Mutating an antibody Fv against a BolA family regulator

The target was a BolA family transcriptional regulator from Pseudomonadota.

Target sequence: MIDPEQIKGWIAESLACDHVQVDGDGHHFEAVIVSPAFRGKSRVQQHQLVYAALGERMRADIHALSMKTFTPEDWQQAGRG

Starting antibody Fv, numbered sequentially along each chain: VH: QVQLVQSGAEVKKPGSSVKVSCKASGGTFSYNLISWVRQAPGQGLEWMGWIIPIWGLTNYAQKFQGRVIITADESSNTAYMELNSLKSEDTAVYYCAKKVHVYDYSGGKKKSYSDFIWGQGTMVTVSS VL: DIVLTQTPLSLPVSLGDQASISCRSSQSLLTGNGNTFFHWYLQKPGQSPKLLIYKVSNRVSGVPDRFSGSGSGTDFTLKISRVEAEDLGVYFCSQLTHDPMYTFGAGTKLELK

Modelled complex:
């Protein structure tokens, strides 16, 4: 059973992030990811970058991951910054 | 471990196109970011673009926008870089590189970082 | 686009010298969580680049401790305390933080006088 902190670690080591938070019950996970790499990308493309950062772990270790992705600017606008 | 094998050297005339292939062996690269980088003789590395093969998502360097097309065929584990309207300045070795996650257990502590597995390079010569 | 500017472009040395190579980024590479995705590579003739130092100052396993990296924000330095023959080649800085990802400096050729 995968700990949300493991998923957080995998994302943060592979993608430059201002903020990463992962919650979950071991089967379904929810992530909030803030990254400058998301600038100029659609939300679908931002999610694709996170999946690429997880790579083979998405296939092997993670059953369901939903995510909210933000540029640093969008994160500031959302009142979290 | 994945190895990247590139197509052989090519000699091209100005104004033509070249398409270099990069095949993964010993694994896949569907979710991985694949970059194309070139190096003219005696010069530095120049990033051209990347692709995430499973979605065909690309990002191109401004210098090459409009001349480069990066594609991938997931079923054959092969990425391609096509450069059009070749000039003598395009003479270079062209590399593909797969982004990988590396674990380092030295010193009794687990460390990890991102690195690349590089293809062997493909020499493209553009001359009359 | 992010530009990485390396100086010098050529660095002639004698074996045993200290060498210092600088790289300046056109934008800060510091992320909000305190990481800096800035790296140093060495390319020897006929070989692909090899990672030496990741995230500014961390040596890859097997890289000698005569190599050290430092800097923050926009200004970064690679130092070699005593140059050996195996250290000759072209050194590149790189950043992985901003779009486009994987920007490289033009390189610094470390060569014998």
């Amino acid at each position: 059973m995968i700990d949300p902190e493991q998923i957080k670690g995998w994302i943060a080591e592979s993608l430059a992030c201002d903020h990463v938070q992962v919650d979950g019950d071991g089967h379904h996970f929810e992530a909030v990811i803030v990254s400058p790499a998301f600038r100029g990308k659609s939300r679908v493309q931002q999610h694709q970058l996170v999946y690429a950062a997880l790579g083979e772990r998405m296939r092997a270790d993670i059953h369901a991951l939903s995510m909210k992705t933000f540029t640093p600017e969008d994160w500031q606008q959302a009142g979290r910054g | 471990q994945v190895q990247l094998v590139q197509s052989g050297a090519e000699v091209k005339k100005p104004g033509s196109s070249v398409k270099v292939s990069c095949k993964a062996s010993g694994g896949t690269f569907s979710y991985n970011l694949i970059s194309w980088v070139r190096q003219a003789p005696g010069q530095g590395l120049e990033w051209m673009g990347w692709i995430i093969p499973i979605w065909g998502l690309t990002n191109y360097a401004q210098k090459f926008q409009g001349r480069v097309i990066i594609t991938a065929d997931e079923s054959s584990n092969t990425a391609y870089m096509e450069l059009n309207s070749l000039k003598s300045e395009d003479t270079a070795v062209y590399y593909c590189a797969k982004k990988v996650h590396v674990y380092d257990y030295s010193g009794g502590k687990k460390k990890s970082y991102s690195d690349f597995i590089w293809g062997q390079g493909t020499m493209v010569t553009v001359s009359s | 686009d992010i530009v990485l500017t390396q100086t010098p472009l050529s660095l002639p040395v004698s074996l045993g010298d200290q060498a210092s190579i600088s790289c300046r980024s056109s934008q800060s590479l510091l992320t909000g969580n305190g990481n800096t995705f800035f790296h140093w590579y060495l390319q020897k003739p006929g070989q692909s680049p090899k990672l030496l130092i990741y995230k500014v100052s961390n040596r890859v396993s097997g890289v000698p401790d005569r190599f050290s990296g430092s800097g923050s924000g926009t200004d970064f330095t690679l130092k070699i305390s005593r140059v050996e023959a195996e250290d000759l080649g072209v050194y590149f800085c790189s950043q992985l933080t901003h779009d486009p990802m994987y920007t490289f400096g033009a390189g610094t050729k470390l060569e014998l006088k």

Every structure and every effect on binding here came from a prediction model, so they are presumably sensible estimates, but none was measured.

The first variant changed heavy-chain isoleucine 52 to phenylalanine and heavy-chain serine 114 to alanine. It scored below the starting design. Ile52 had rested against the target's Leu49 and Ala52, while Ser114 had only grazed the target's Glu13 and Ser14. The variant could not be placed reliably on the target, so we can only suspect that the ring was too bulky for that helical surface.

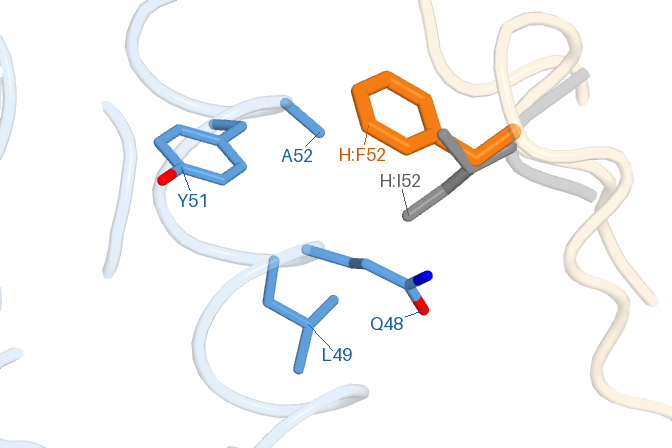
Heavy-chain isoleucine 52 to phenylalanine, overlaid on the earlier pose near target Gln48, Leu49, Tyr51 and Ala52, with the old side chain gray, the new one orange and the target's residues blue. Here and below, any dashes link polar atoms that lie close in one sampled model; the description keeps to bonds found in a majority of the models.

Next came heavy-chain leucine 57 to threonine with light-chain asparagine 33 to phenylalanine, a pair that scored about level with the start. Thr57 stayed against the target's Gln45 and added a hydrogen bond to its Gln48. Phe33 gave up hydrogen bonds to the backbone of target Cys17 and Asp18, and instead lay across target Lys8, Ala12, Cys17, His19 and Val20. Gains and losses may have cancelled, and neither mutation was kept.

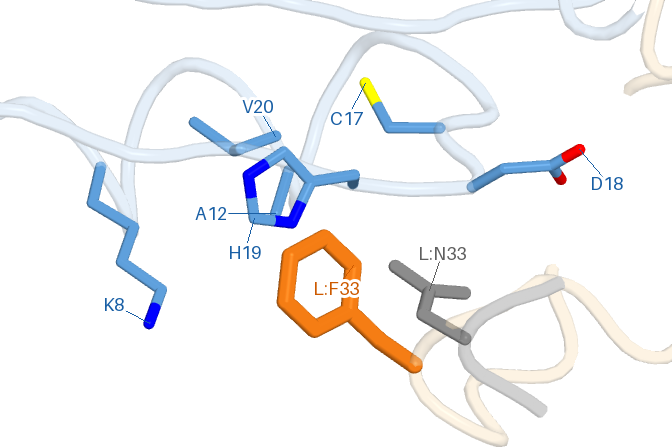
Light-chain asparagine 33 to phenylalanine, with target Lys8, Ala12 and Cys17 through Val20.

Changing heavy-chain leucine 57 to arginine and light-chain glycine 32 to asparagine gave a variant that scored far below the start. Leu57 had leaned on target Gln45, and the backbone of Gly32 had hydrogen-bonded to target Asp18. No dependable pose emerged. A long, charged arginine may have fitted poorly, or the light-chain loop may have needed glycine's flexibility.

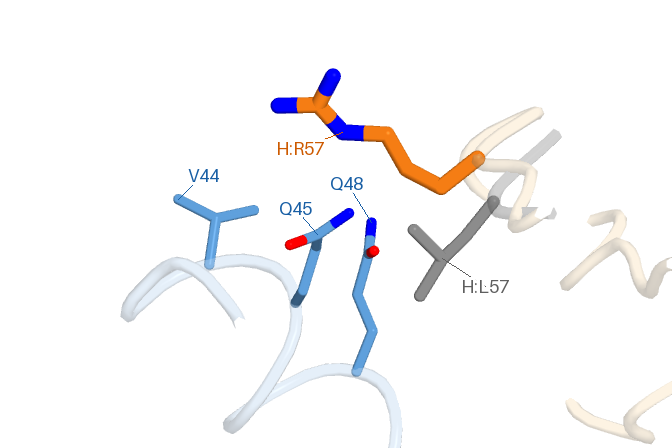
Heavy-chain leucine 57 to arginine, beside target Val44, Gln45 and Gln48.

Heavy-chain serine 114 to alanine was then tried alone, and it scored on a par with the start. Like serine, alanine only brushed target Glu13 and Ser14. The mutation was not kept, but it pointed to the phenylalanine as the likelier problem in the first variant.

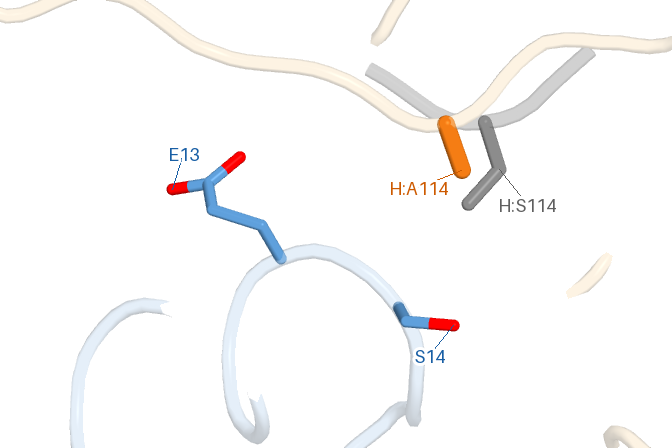
Heavy-chain serine 114 to alanine, near target Glu13 and Ser14.

With light-chain aspartate 99 to tyrosine, the design scored much as before. The aspartate had made glancing contact with target Lys41, and the tyrosine made equally faint contact with target Ala37. The position seemed to contribute little at this stage, and the starting design remained the best design so far.

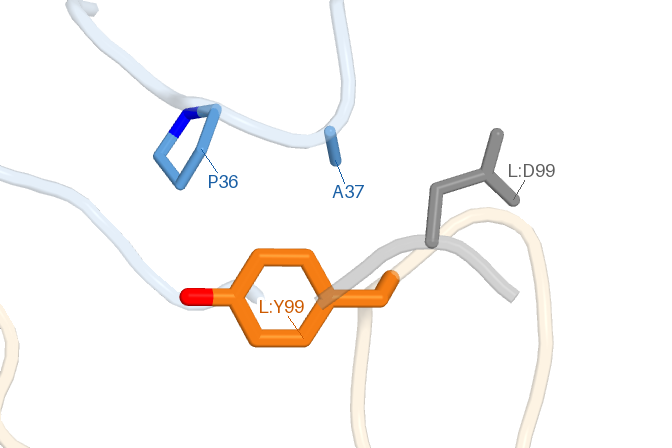
Light-chain aspartate 99 to tyrosine, near target Pro36 and Ala37, with the old binder overlaid on the new pose.

The sixth variant combined heavy-chain tyrosine 103 to proline with light-chain histidine 98 to lysine. It scored far above the start. Tyr103 had lain against target Arg57 and hydrogen-bonded to it, whereas proline made no lasting contact. His98 had hardly reached target Arg39, but lysine settled against target Pro36.

Other residues shifted too. Heavy-chain Asn32 gained a hydrogen bond to target Glu56, and heavy-chain His101 traded its bond to target Ser14 for bonds to Glu13 and the backbone of Ala53. Light-chain Lys55 lost its salt bridge to target Glu13. Proline restricts the backbone and may have set the third heavy-chain loop in a more useful shape, although neither mutation was tested alone. Both were carried forward.

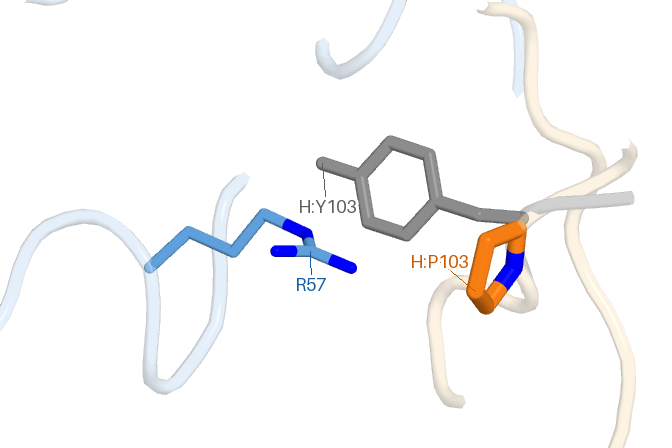
Heavy-chain tyrosine 103 to proline, beside target Arg57, with the old binder overlaid on the new pose.

On that background, heavy-chain leucine 57 to serine with light-chain threonine 31 to lysine scored far below the best design so far. Ser57 hydrogen-bonded to target Gln48 but lost leucine's packing against Gln45 and Leu49. Thr31 had touched target Ala16 and bonded to the backbone of Cys17, and lysine did neither. Also gone were the bond from light-chain Gly32 to target Asp18 and a salt bridge that light-chain Asp99 had by now formed with target Lys41. The new hydrogen bond probably could not offset losses on both chains.

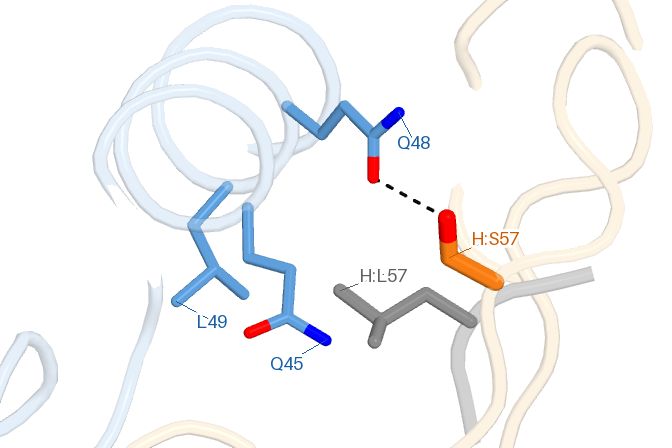
Heavy-chain leucine 57 to serine, with target Gln45, Gln48 and Leu49.

Heavy-chain lysine 98 to histidine was paired with light-chain glycine 32 to tyrosine, and the result scored far below the best design so far. The histidine lost only a marginal contact with target Glu56. The tyrosine spread over target Lys8 and Cys17 through Val20, bonding to the Val20 backbone, but glycine's bond to Asp18 disappeared. So did the bond between heavy-chain Asn32 and target Glu56. Making room for the ring may have disturbed more useful contacts.

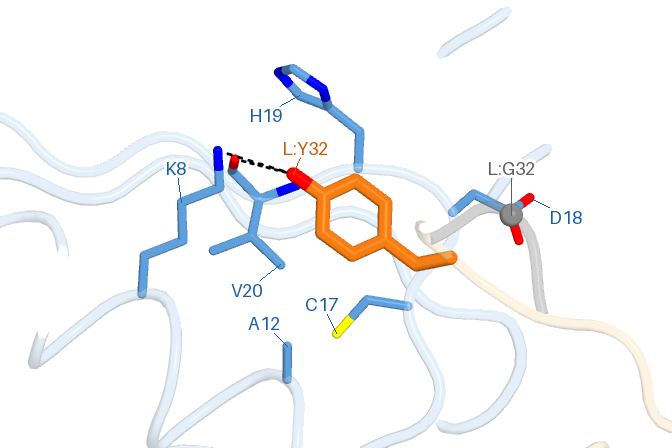
Light-chain glycine 32 to tyrosine, near target Lys8 and Cys17 through Val20, with the old binder overlaid on the new pose.

The ninth variant took heavy-chain tryptophan 55 to phenylalanine and light-chain leucine 30 to valine. It scored above the best design so far, and both mutations were kept. Phenylalanine lay against target Gln48 and Tyr51 just as tryptophan had, while light-chain position 30 had no stable contact before or after. The smaller ring apparently sufficed, but the contacts did not explain the gain.

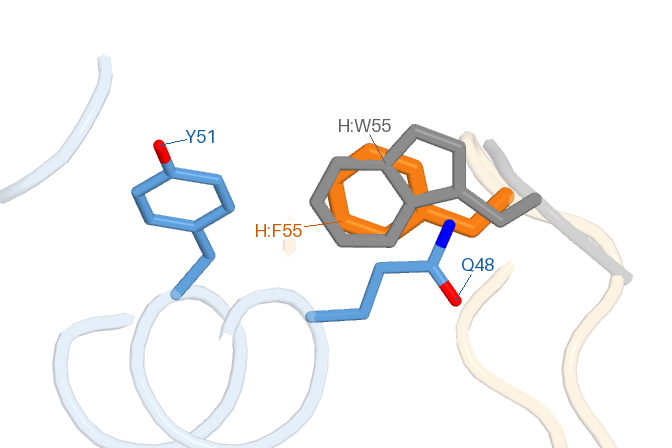
Heavy-chain tryptophan 55 to phenylalanine, beside target Gln48 and Tyr51.

Two heavy-chain mutations followed, tyrosine 31 to tryptophan and serine 114 to arginine. Together they scored far below the best design so far. Tryptophan covered the same target residues as tyrosine, namely Tyr51, Gly55, Met58 and Arg59. Ser114, however, had by now formed hydrogen bonds to target Ser14 and the backbone of Glu13, and arginine merely rested on Ser14. Losing those bonds was a plausible cause, though the larger ring may have contributed.

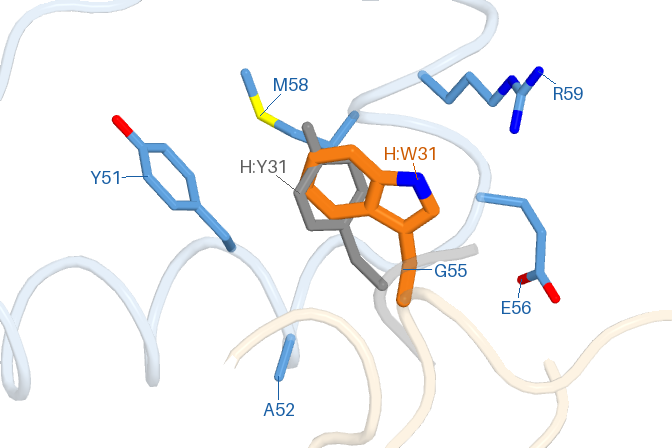
Heavy-chain tyrosine 31 to tryptophan, with target Tyr51, Gly55, Met58 and Arg59.

Heavy-chain serine 112 to leucine, on its own, scored far below the best design so far. Serine had hydrogen-bonded to target Glu13. Leucine pressed against target Trp10 and Glu13 but had no hydroxyl to offer, and heavy-chain His101 also let go of that glutamate. Although light-chain Lys55 regained its salt bridge there, this spot seemed to prefer a small polar side chain to a greasy one.

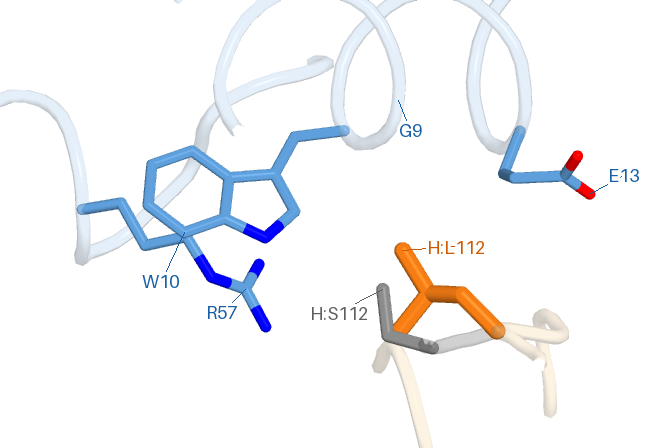
Heavy-chain serine 112 to leucine, among target Gly9, Trp10, Glu13 and Arg57.

Then came heavy-chain tyrosine 31 to threonine with light-chain aspartate 99 to tyrosine. This variant scored far below the best design so far and had no trustworthy pose. Threonine was probably too short to cover the target patch around Tyr51 and Met58. The light-chain mutation had been harmless earlier, but it now removed a salt bridge to target Lys41, so it may have shared the blame.

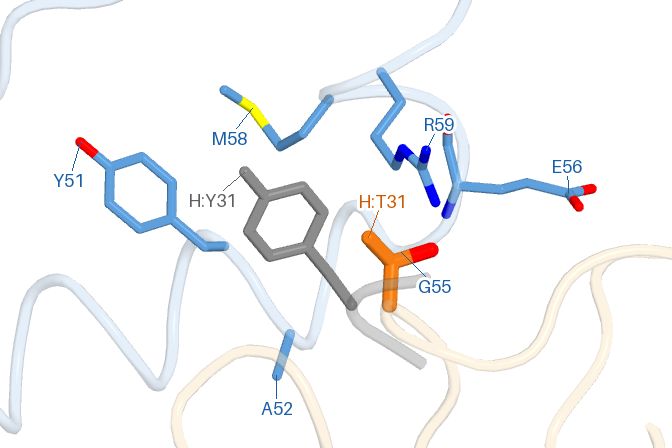
Heavy-chain tyrosine 31 to threonine, with target Tyr51, Gly55, Met58 and Arg59.

When heavy-chain tyrosine 31 to leucine was combined with heavy-chain phenylalanine 55 to threonine, the variant scored far below the best design so far. Its placement on the target was again uncertain. Both rings had touched target Tyr51, and smaller aliphatic or polar side chains presumably could not replace their broad, flat surfaces.

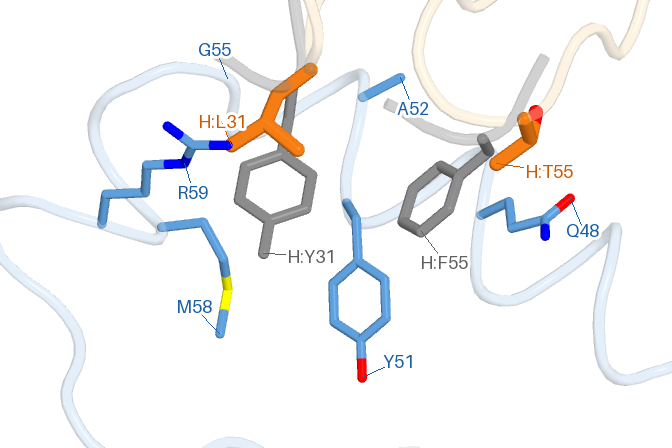
Heavy-chain tyrosine 31 to leucine and phenylalanine 55 to threonine, around target Gln48, Tyr51 and Met58.

The fourteenth variant changed heavy-chain phenylalanine 55 to leucine and heavy-chain lysine 99 to phenylalanine. It too scored far below the best design so far, with no reliable structure to inspect. Lys99 had lain against target Ser14 and hydrogen-bonded to its backbone, a bond that a phenylalanine side chain cannot make. That loss, the missing ring at position 55, or both could have been responsible.

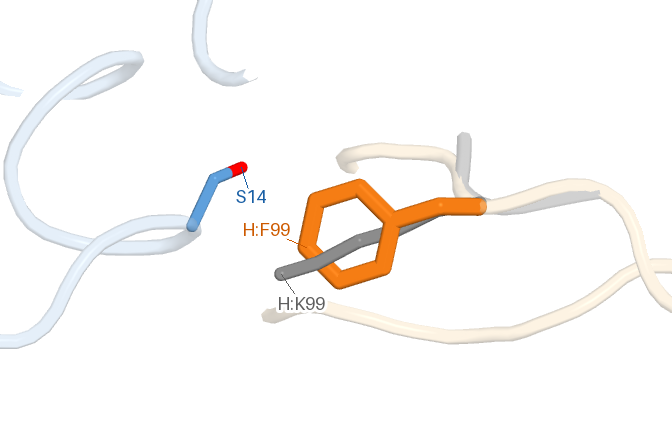
Heavy-chain lysine 99 to phenylalanine, overlaid on the earlier pose beside target Ser14.

Heavy-chain serine 30 to tyrosine with light-chain glycine 32 to lysine scored far below the best design so far. Where serine had skimmed target Arg59, tyrosine made fuller contact with it and with Glu56. Lys32 touched target Asp18 but lost the backbone hydrogen bond, and light-chain Asn33 stopped packing against that aspartate. All three replacements of Gly32 had now accompanied large drops, suggesting a need for glycine, though each came with a second mutation.

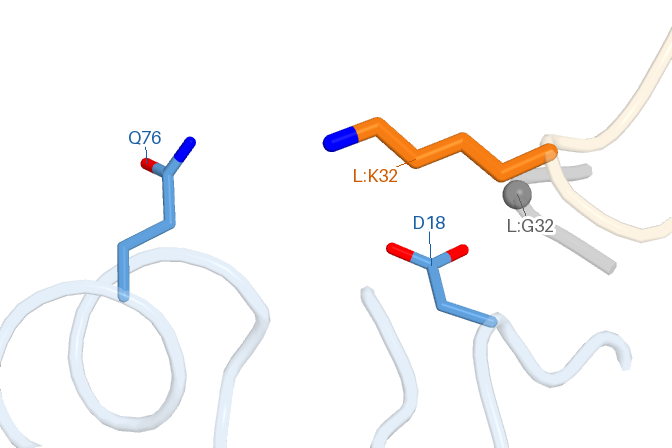
Light-chain glycine 32 to lysine, near target Asp18 and Gln76.

Light-chain proline 100 to asparagine came next, by itself. It scored above the best design so far and was carried forward. Proline had sat against target Ala37 and Leu49, whereas asparagine met target Leu15. Heavy-chain Ser112 gained a hydrogen bond to target Trp10, light-chain Asn35 gained one to the backbone of target Ala12, and light-chain Asn33 drew against target Cys17. Releasing proline's constraint may have let several loops settle more closely.

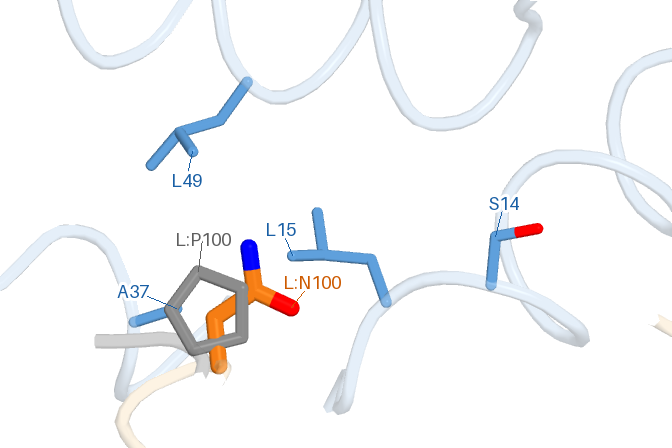
Light-chain proline 100 to asparagine, with target Ser14, Leu15, Ala37 and Leu49.

Two light-chain mutations, threonine 31 to lysine and asparagine 35 to glycine, scored about even with the best design so far and were not kept. They removed contact with target Ala16 and the bond to target Ala12, respectively. Perhaps in compensation, light-chain Leu96 took up Ala16, light-chain Asn33 bonded to the backbone of target Val20, and heavy-chain Ile52 returned to target Leu49. The tolerance of Lys31 here cast suspicion on heavy-chain Ser57 in the seventh variant, although the backgrounds differed.

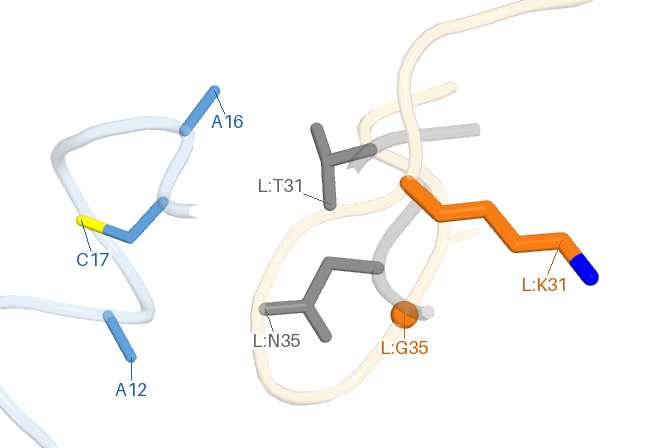
Light-chain threonine 31 to lysine and asparagine 35 to glycine, near target Ala12, Ala16 and Cys17.

The best design overall was therefore the sixteenth variant, which scored far above the start and had a confidently predicted interface. Its heavy-chain mutations were tryptophan 55 to phenylalanine and tyrosine 103 to proline. Its light-chain mutations were leucine 30 to valine, histidine 98 to lysine and proline 100 to asparagine.

Final sequence: VH: QVQLVQSGAEVKKPGSSVKVSCKASGGTFSYNLISWVRQAPGQGLEWMGWIIPIFGLTNYAQKFQGRVIITADESSNTAYMELNSLKSEDTAVYYCAKKVHVPDYSGGKKKSYSDFIWGQGTMVTVSS VL: DIVLTQTPLSLPVSLGDQASISCRSSQSLVTGNGNTFFHWYLQKPGQSPKLLIYKVSNRVSGVPDRFSGSGSGTDFTLKISRVEAEDLGVYFCSQLTKDNMYTFGAGTKLELK

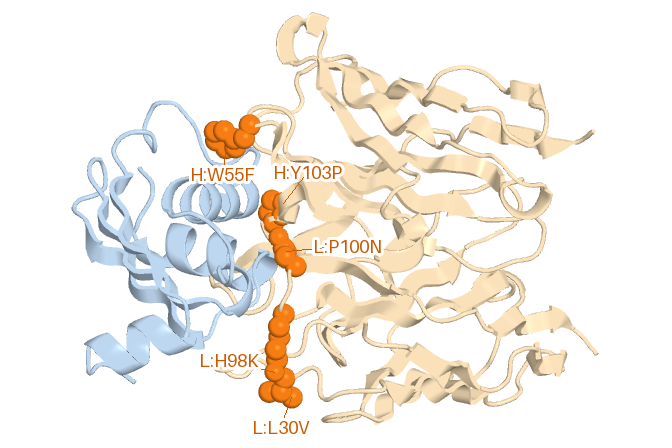
The final complex, with the target pale blue, the binder pale orange and the side chains that differ from the start as orange spheres.

So what did this target want from a binder? Along its stretch from Gln45 to Met58, the predictions favored aromatic rings at heavy-chain positions 31 and 55, best seen as tyrosine and phenylalanine, supported by heavy-chain Trp50, Ile52 and Leu57. Around target Trp10, Glu13, Ser14 and Glu56, they favored hydrogen-bonding partners: heavy-chain Asn32, Lys99 and His101, with small serines at 112 and 114. In the light chain, they favored Gly32 and Asn33 beside target Cys17 and Asp18, and asparagine over proline at position 100. Light-chain Lys98, against target Pro36, was favored in combination with heavy-chain Pro103.

The predictions disfavored leucine at heavy-chain position 112. On the less direct evidence of paired mutations, they also argued against removing the rings around target Tyr51, enlarging heavy-chain Ile52 or Ser114, or replacing light-chain Gly32. Extra packing from a bulky side chain never improved predicted binding when it came at the cost of an existing hydrogen bond.